Target, sarcosine oxidase subunit gamma from Hyphomicrobiales (possibly one domain of it): MAEELVATRAFPLAGAYGGSGLARLVVAGDATRLALRAGEEALGALSGALEIDLPRAPLSATMKDARYAFWLGPDEWLVINEYGDDLMSRVEGIDAPFSAVDVSHRNVAVMVDGPGAAAAINAACPQDLRLASFPVGKVVRTVLGKAEIVLFRKEENTFRVECWRSFAPYVFGLLDQGAKDTAY
Starting binder, a 65-residue minibinder: RSEREDQLEEFKKHYQDDIEDFEERVKGRDYGDEEAEEAKEELKLLKELHERQLKHFEAWVKANQ

In silico complex, binder last:
Amino acid sequence: MAEELVATRAFPLAGAYGGSGLARLVVAGDATRLALRAGEEALGALSGALEIDLPRAPLSATMKDARYAFWLGPDEWLVINEYGDDLMSRVEGIDAPFSAVDVSHRNVAVMVDGPGAAAAINAACPQDLRLASFPVGKVVRTVLGKAEIVLFRKEENTFRVECWRSFAPYVFGLLDQGAKDTAY
Amino acid sequence: RSEREDQLEEFKKHYQDDIEDFEERVKGRDYGDEEAEEAKEELKLLKELHERQLKHFEAWVKANQ
């Protein structure tokens, strides 16, 4: 039986654990994060500089090594680099219309892993998470309780839940409750 | 219809399905008064989120025709 981490005061930073044996929760470690708005003419140069393809299909994501690119809108992406270099410096000097904002400090991610992961998330999130409806590689903006999140299916039983840092204790608490409710 | 308009329609279907799924979940549960008000608020937040996304997508299609 996995030992649960219980926040006794403030929500702990990276490395916090929770959930159940069927849906394990881990607060993801440090990452650099770049919020992009870009026109079609900039996508090639941006993808090259960031060393990851910016996906063009709605609700899709790409992943390469420890780097992710999430489609959040027709001209909007979130690029995440786990344990990597600064992403902002890579796009400096690109001569095409785009904007980039470093959101590394504004976001936190909770990883939800296990055969009960989808059920744990669905306790507070309305998204249909059956594989036929939410395949590996799909990403959406949705709600978990009253918090806006970015929800990404990394693997069949693994989800990444991105949220603003200020919502992280609330989001973790809902996921933790959902994981414990679905342990049976 | 253009590729961009096709993508917009695909996104609209996701939005519609998402709202319908939420409404079915709320409708099929026996809620006390407080839980019913929370569910209504959460549905409102989801609708507002999707409306913002839809308006942005529609504006993008118009700007890129």

The target belongs to a bacterial enzyme that oxidizes sarcosine. The site mixes greasy patches with charge: Trp71, Pro58, Leu59, Pro74 and Pro126 offer flat or nonpolar surface, while Glu40, Asp75, Glu76, Asp128 and Glu148 sit among Arg130, Arg141 and Lys146. The binder lays two helices across it. On helix 1, Arg4 pairs with target Glu40, Gln7 and Phe11 cover the Pro58 to Trp71 region, and Phe22 and Arg25 reach the loop around Pro126. On helix 2, Leu49 lies on Arg141 and Thr142, Arg52 pairs with Glu148, and Phe57 and Trp60 sit by Pro74.

All structures and rankings here are computed, and only experiments could confirm them. Each trial is compared with the reference, the best design so far, which changes only when a trial ranks better.

## Trial 1: Gln7Phe + Phe11Tyr

Gln7Phe + Phe11Tyr, both on helix 1, ranks far worse than the starting design, which stays the reference. Gln7 rests on target Pro58 and its side chain hydrogen-bonds to the backbone of Arg56. Phe7 keeps Pro58 and adds Leu59, but cannot make that bond. Tyr11 loses the hold Phe11 has on Leu59 and Trp71. A likely reason is that the added hydroxyl suits this greasy patch poorly, though the pair doesn't show which swap does the harm.

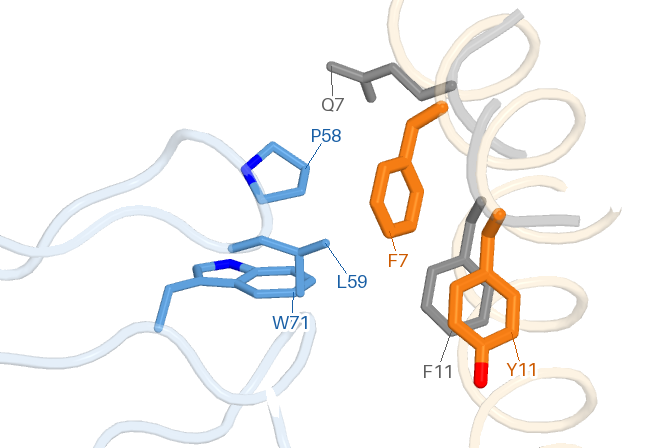
Close-up of Gln7Phe + Phe11Tyr, the old binder laid onto the new pose, with old side chains gray, new ones orange and target residues Pro58, Leu59 and Trp71 blue. These views use one predicted model apiece and draw its polar contacts as dashes; only those that persist from model to model count as bonds in the text.

## Trial 2: Leu49Val + Phe57Tyr

With Leu49Val + Phe57Tyr on helix 2, predicted binding is unchanged, and the reference stays. Val49 still lies on target Arg141 and trades Thr142 for Glu148. Tyr57 keeps Trp71 and Pro74 and also meets Pro58. Both swaps preserve the general character of the side chain, nonpolar at 49 and aromatic at 57, which probably explains the small effect.

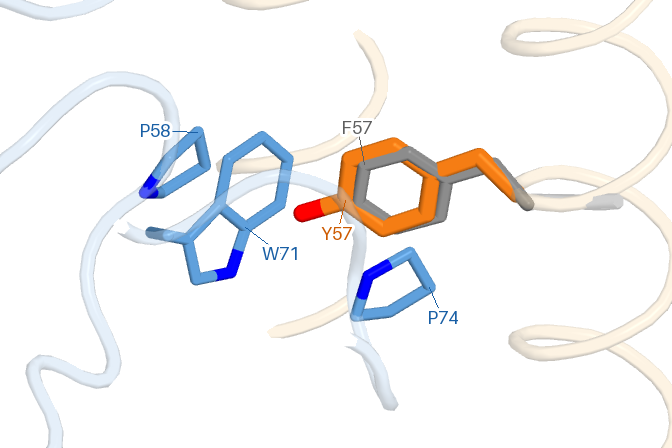
Close-up of Phe57Tyr with target residues Pro58, Trp71 and Pro74.

## Trial 3: Glu10Ile + Ala36Leu

Glu10Ile + Ala36Leu is more likely to bind, by the model, and becomes the new reference. Glu10, on helix 1, only grazes target Pro58, whereas Ile10 settles against it; a nonpolar side chain plausibly suits proline better than a charged one. Residue 36, on helix 2, has no steady target contact in either form. Elsewhere, Asp21 gains a salt bridge with Arg130 and His14 a hydrogen bond to Lys138, while Phe11 gives up Leu59 and Trp71. The gain belongs to the pair, since neither swap is tested alone.

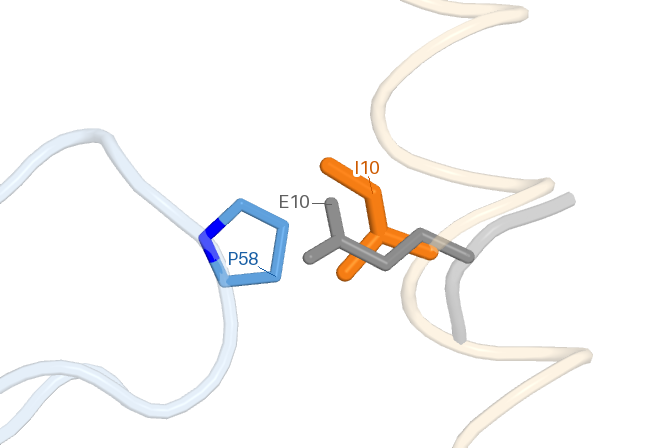
Close-up of Glu10Ile with target residue Pro58.

## Trial 4: Gln7Met + Leu45Met

Gln7Met + Leu45Met ranks level with the reference, which is kept. Met7 stays on target Pro58 but loses the hydrogen bond to the Arg56 backbone. On helix 2, Met45 touches Val143 and Lys146 just as Leu45 does. Methionine is flexible and nonpolar, so it can probably stand in for leucine here.

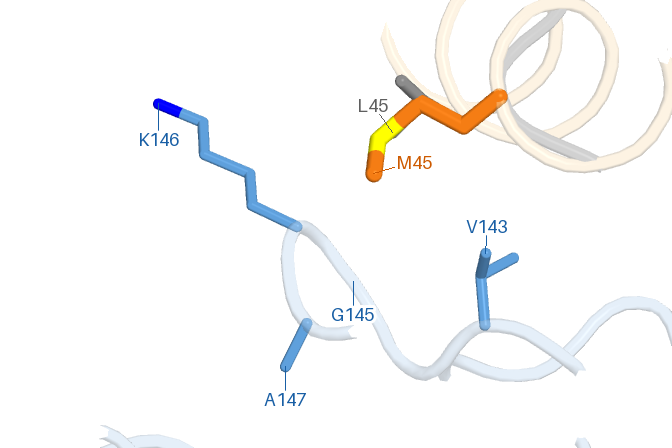
Close-up of Leu45Met with target residues Val143, Gly145, Lys146 and Ala147.

## Trial 5: Gln7Met

Gln7Met alone also leaves predicted binding about where it was, and the reference does not change. Once more Met7 rests on target Pro58 without the bond to the Arg56 backbone. This isolates the position: that hydrogen bond seems to add little that methionine's nonpolar contact cannot make up for.

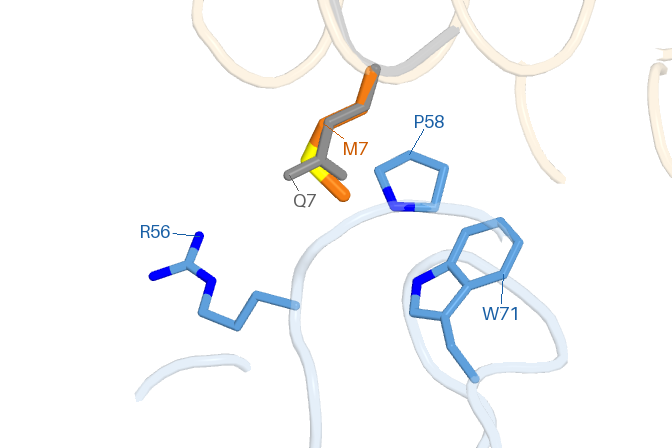
Close-up of Gln7Met with target residues Arg56, Pro58 and Trp71.

## Trial 6: Asp18Ala

Asp18Ala, on helix 1, is about as likely to bind as the reference, by the model, and is not carried forward. Asp18 hydrogen-bonds to target Gln127; the short Ala18 merely brushes Pro126 and Gln127. His14 picks up a hydrogen bond to Gln127 and Phe11 regains Trp71, which may offset the loss.

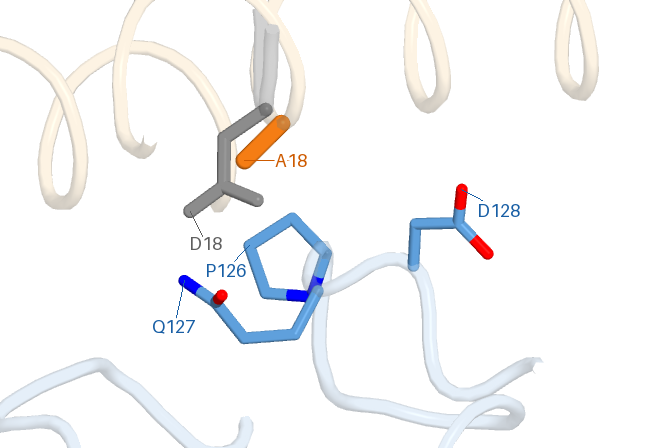
Close-up of Asp18Ala with target residues Pro126, Gln127 and Asp128.

## Trial 7: Asp18Arg + Phe57Leu

Asp18Arg + Phe57Leu ranks far worse, so the reference holds. In the reference, Asp18 bonds to target Gln127 and Phe57 covers Trp71 and Pro74. The model does not place the variant reliably, so its new contacts cannot be read. One swap reverses a charge and the other removes an aromatic ring; either could be costly, and the trial cannot separate them.

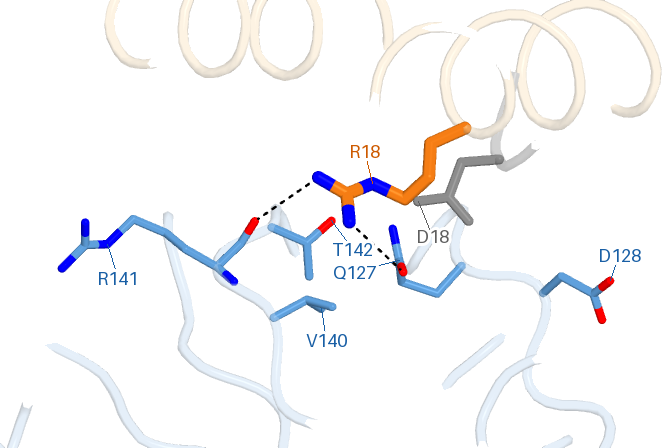
Close-up of Asp18Arg with target residues Gln127, Asp128, Val140, Arg141 and Thr142.

## Trial 8: Asp21Trp + Arg52Tyr

For Asp21Trp + Arg52Tyr, predicted binding is unchanged and the reference stays. Asp21, on helix 1, has a salt bridge with target Arg130 but sits close to the like-charged Asp128. Trp21 gives up both and spreads over Pro126, Gln127 and Asp128. On helix 2, Tyr52 loses the salt bridge of Arg52 with Glu148 and finds no steady replacement. The broad new contact at 21 may balance the lost charge pairs.

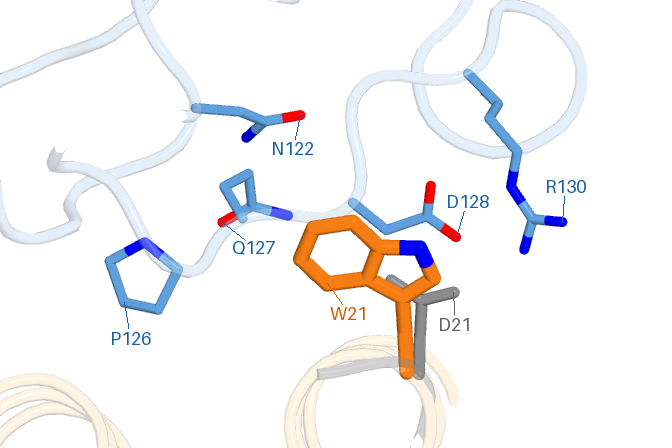
Close-up of Asp21Trp with target residues Asn122, Pro126, Gln127, Asp128 and Arg130.

## Trial 9: Asp21Asn + Phe57Tyr

Asp21Asn + Phe57Tyr ranks on a par with the reference, which remains in place. Asn21 still touches target Asp128, but being neutral it has neither the repulsion there nor the salt bridge with Arg130. Tyr57 again meets Pro58, Trp71 and Pro74. Gln7 loses its bond to the Arg56 backbone and Ile10 leaves Pro58, while Phe11 returns to Leu59 and Trp71. These exchanges plausibly cancel.

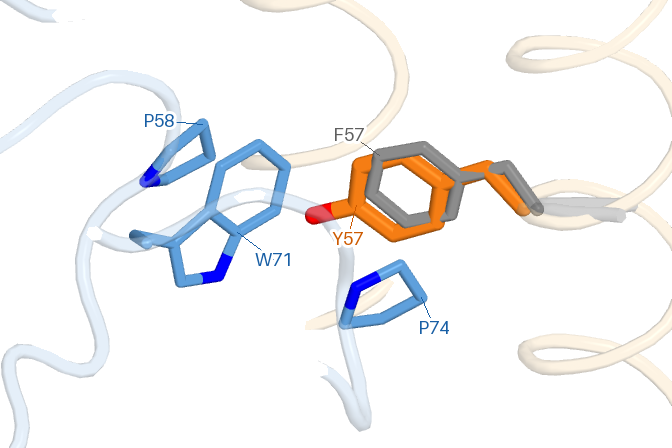
Close-up of Phe57Tyr with target residues Pro58, Trp71 and Pro74.

## Trial 10: Arg25Leu + Arg52Phe

Arg25Leu + Arg52Phe is far less likely to bind, by the model, and the reference stands. Arg25, near the end of helix 1, hydrogen-bonds to the backbone of target Pro126, and Arg52 pairs with Glu148. Neither replacement can do the same, and the variant's pose is too uncertain to show what they do instead. Losing both polar anchors is a reasonable explanation, with the shares unknown.

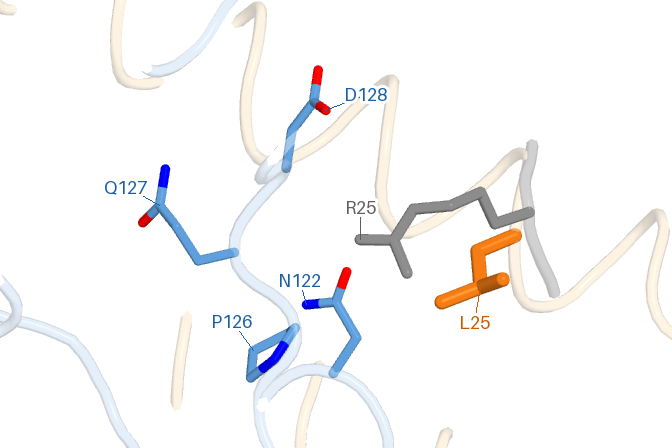
Close-up of Arg25Leu, the variant laid onto the earlier design's pose, with target residues Asn122, Pro126, Gln127 and Asp128.

## Trial 11: His50Tyr

His50Tyr, on helix 2, ranks better and becomes the new reference. His50 hardly meets target Arg141, while Tyr50 forms a hydrogen bond to Gln127. Nearby, Asp18 adds a hydrogen bond to the Asp128 backbone, and Phe11 regains Leu59. Since this swap stands alone, the predicted gain is its own, probably because tyrosine's longer polar side chain reaches a partner that histidine does not.

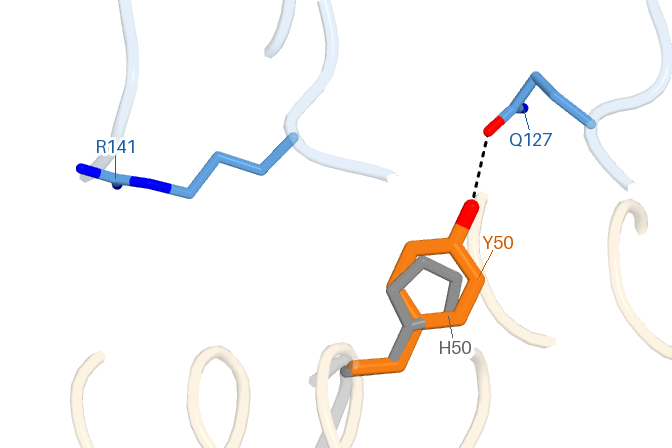
Close-up of His50Tyr with target residues Gln127 and Arg141.

## Trial 12: Asp18Val

Asp18Val makes no real difference to predicted binding, and the reference is retained. Val18 loses the hydrogen bonds to target Gln127 and the Asp128 backbone, but lies against Pro126 and Gln127. His14 now bonds to Gln127, and Tyr15 to the Arg141 backbone, while Asp21 drops its contact with Asp128. As with alanine at this position, new contacts nearby may cover the loss.

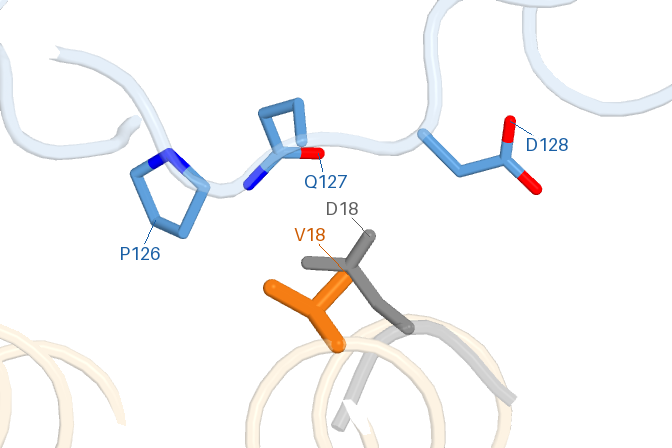
Close-up of Asp18Val with target residues Pro126, Gln127 and Asp128.

## Trial 13: Phe22Val + Leu49Gly

Phe22Val + Leu49Gly ranks worse, and the reference stays. Val22, on helix 1, remains on target Pro126 with a smaller side chain. Gly49 has no side chain to cover Arg141 and Thr142, and the contact disappears. That gap is the clearest loss, though the trial doesn't isolate it, and glycine may also loosen the helix.

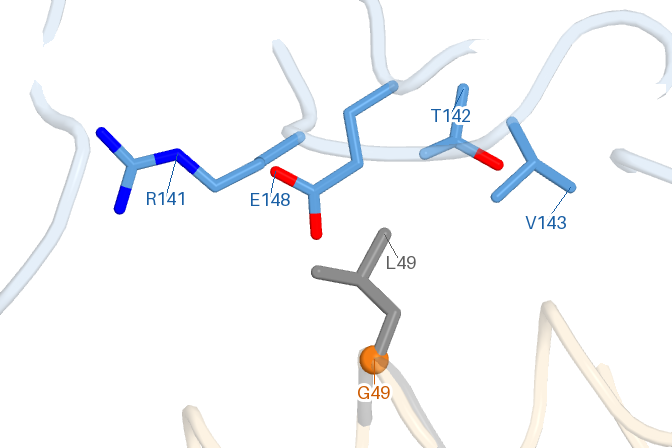
Close-up of Leu49Gly with target residues Arg141, Thr142, Val143 and Glu148.

## Trial 14: Glu42Ile + Gln53Glu

Predicted binding is improved by Glu42Ile + Gln53Glu, both on helix 2, and this becomes the new reference. Residue 42 touches target Pro126 before and after, now with a nonpolar side chain. Glu53 keeps Gln53's contact with Arg141 and adds a salt bridge to it, despite lying close to the like-charged Glu76. Better-matched polarity at both places is a plausible reason, but the credit is shared.

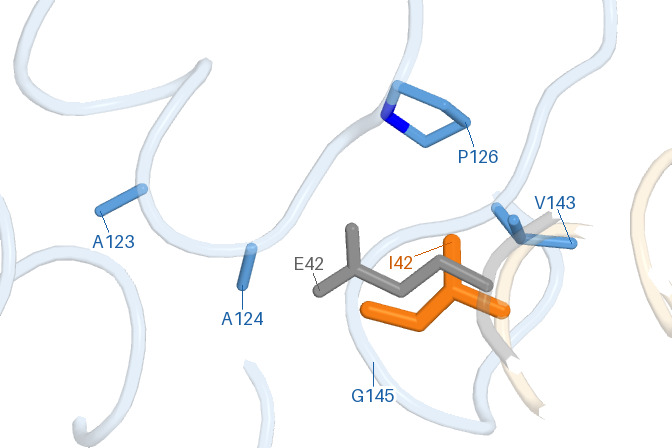
Close-up of Glu42Ile with target residues Ala123, Ala124, Pro126, Val143 and Gly145.

## Trial 15: Arg25Tyr

Arg25Tyr ranks far worse, leaving the reference as it was. Tyr25 loses the hydrogen bond to the backbone of target Pro126 and finds no steady contact of its own. Asp18 and Asp21 also lose their holds on Asp128, although Glu41 gains a salt bridge with Lys146. Here the swap is alone, so the large predicted loss traces to position 25, where arginine's long polar side chain seems hard to replace.

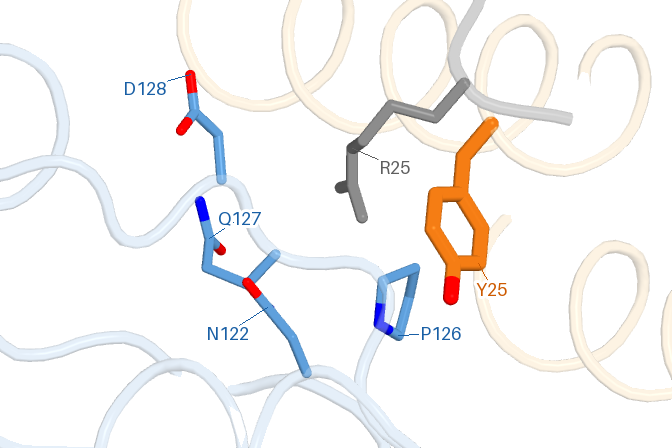
Close-up of Arg25Tyr with target residues Asn122, Pro126, Gln127 and Asp128.

## Trial 16: Leu49Gln

Leu49Gln is far less likely to bind, by the model, and the reference is kept. Leu49 lies against target Arg141, Thr142 and Glu148. Gln49 is similar in size but polar, and its pose is not dependable enough to read contacts from. Because nothing else changes, the result suggests that this spot needs a nonpolar side chain, not just a filled space.

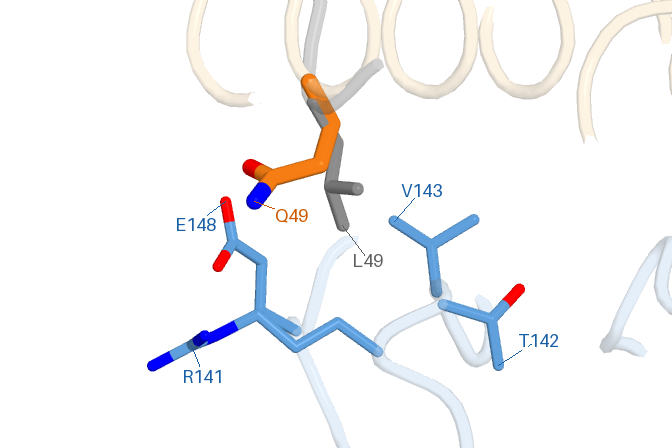
Close-up of Leu49Gln, the variant laid onto the earlier design's pose, with target residues Arg141, Thr142, Val143 and Glu148.

## Trial 17: Arg4Glu + Phe57Glu

Arg4Glu + Phe57Glu ranks worse, and the reference remains. Glu4 swaps a salt bridge with target Glu40 for like charges side by side. Glu57 leaves Trp71 and, though it pairs with Arg37, comes close to Asp75 and Glu76. Added negative charge beside acidic target residues probably hurts at both ends, in proportions the trial cannot settle.

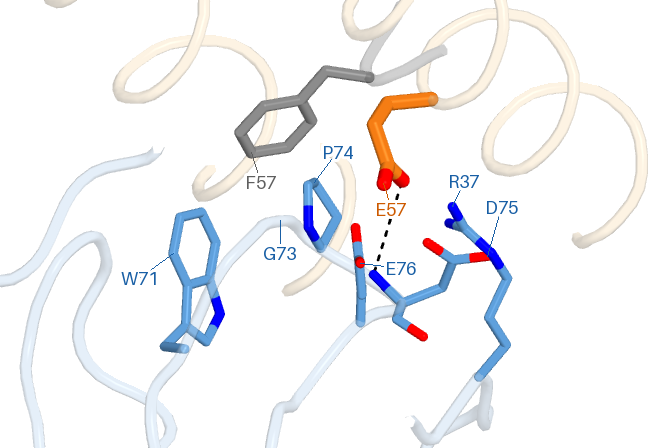
Close-up of Phe57Glu with target residues Arg37, Trp71, Gly73, Pro74, Asp75 and Glu76.

## Trial 18: Leu49Ala + Phe57Leu

Leu49Ala + Phe57Leu ranks far worse, and the reference is unchanged. Leu49 covers target Arg141, Thr142 and Glu148, and Phe57 covers Trp71 and Pro74. Both replacements are nonpolar but give up size or aromaticity, a likely weakness. No reliable pose shows what contacts remain, and the two effects stay entangled.

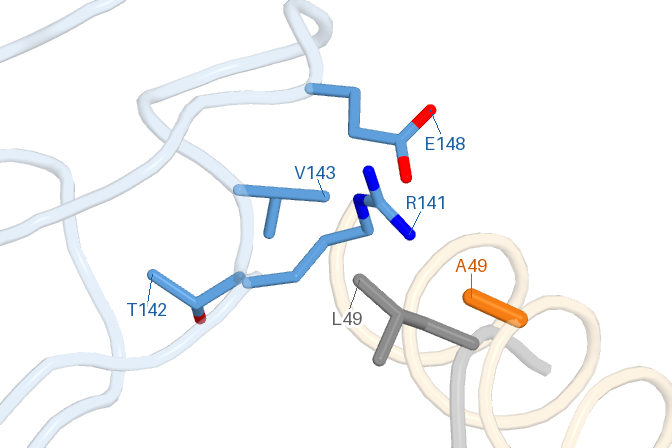
Close-up of Leu49Ala with target residues Arg141, Thr142, Val143 and Glu148.

## The final design

The best design is the one from trial 14, carrying Glu10Ile, Ala36Leu, Glu42Ile, His50Tyr and Gln53Glu. It ranks far better than the start, by the model.

Final binder: RSEREDQLEIFKKHYQDDIEDFEERVKGRDYGDEELEEAKEILKLLKELYERELKHFEAWVKANQ

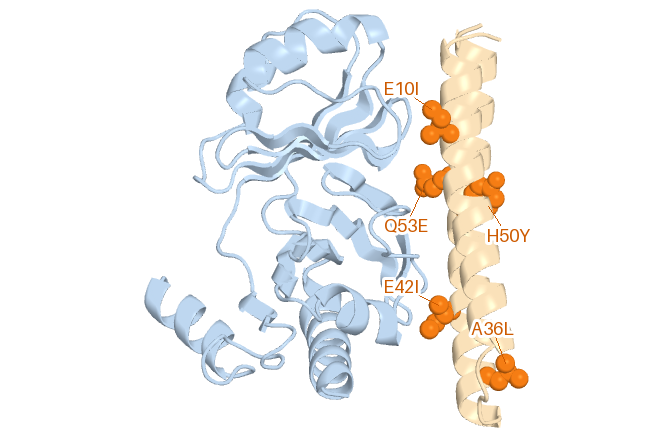
The whole final complex, target pale blue and binder pale orange, with the side chains that differ from the start shown as orange spheres.

## What this target wants from a binder

The predictions favor a nonpolar side chain at 49, against target Arg141 and Thr142. Leucine serves well and valine seems tolerated, while glutamine alone is costly and the trials with glycine or alanine also rank lower. Position 25 calls for arginine, which reaches the backbone near Pro126; tyrosine alone is a large predicted loss.

At 57, facing Trp71 and Pro74, an aromatic side chain looks safest: tyrosine holds level in both its trials, while leucine and glutamate appear only in trials that rank lower, always with a second swap. Phenylalanine at 11 and arginine at 4, beside Glu40, are also sensible to keep, on similarly shared evidence.

Tyrosine at 50, near Gln127, is the clearest single gain. Isoleucine at 10 and 42, beside Pro58 and Pro126, and glutamate at 53, paired with Arg141, arrive in improved pairs, so their separate worth is unknown.

Other positions are forgiving. Methionine works at 7, and alanine or valine at 18. Position 21 accepts tryptophan or asparagine in paired trials. What the predictions disfavor most is polarity at 49 and the loss of arginine at 25; more tentatively, they also warn against new negative charge near Glu40, Asp75 and Glu76.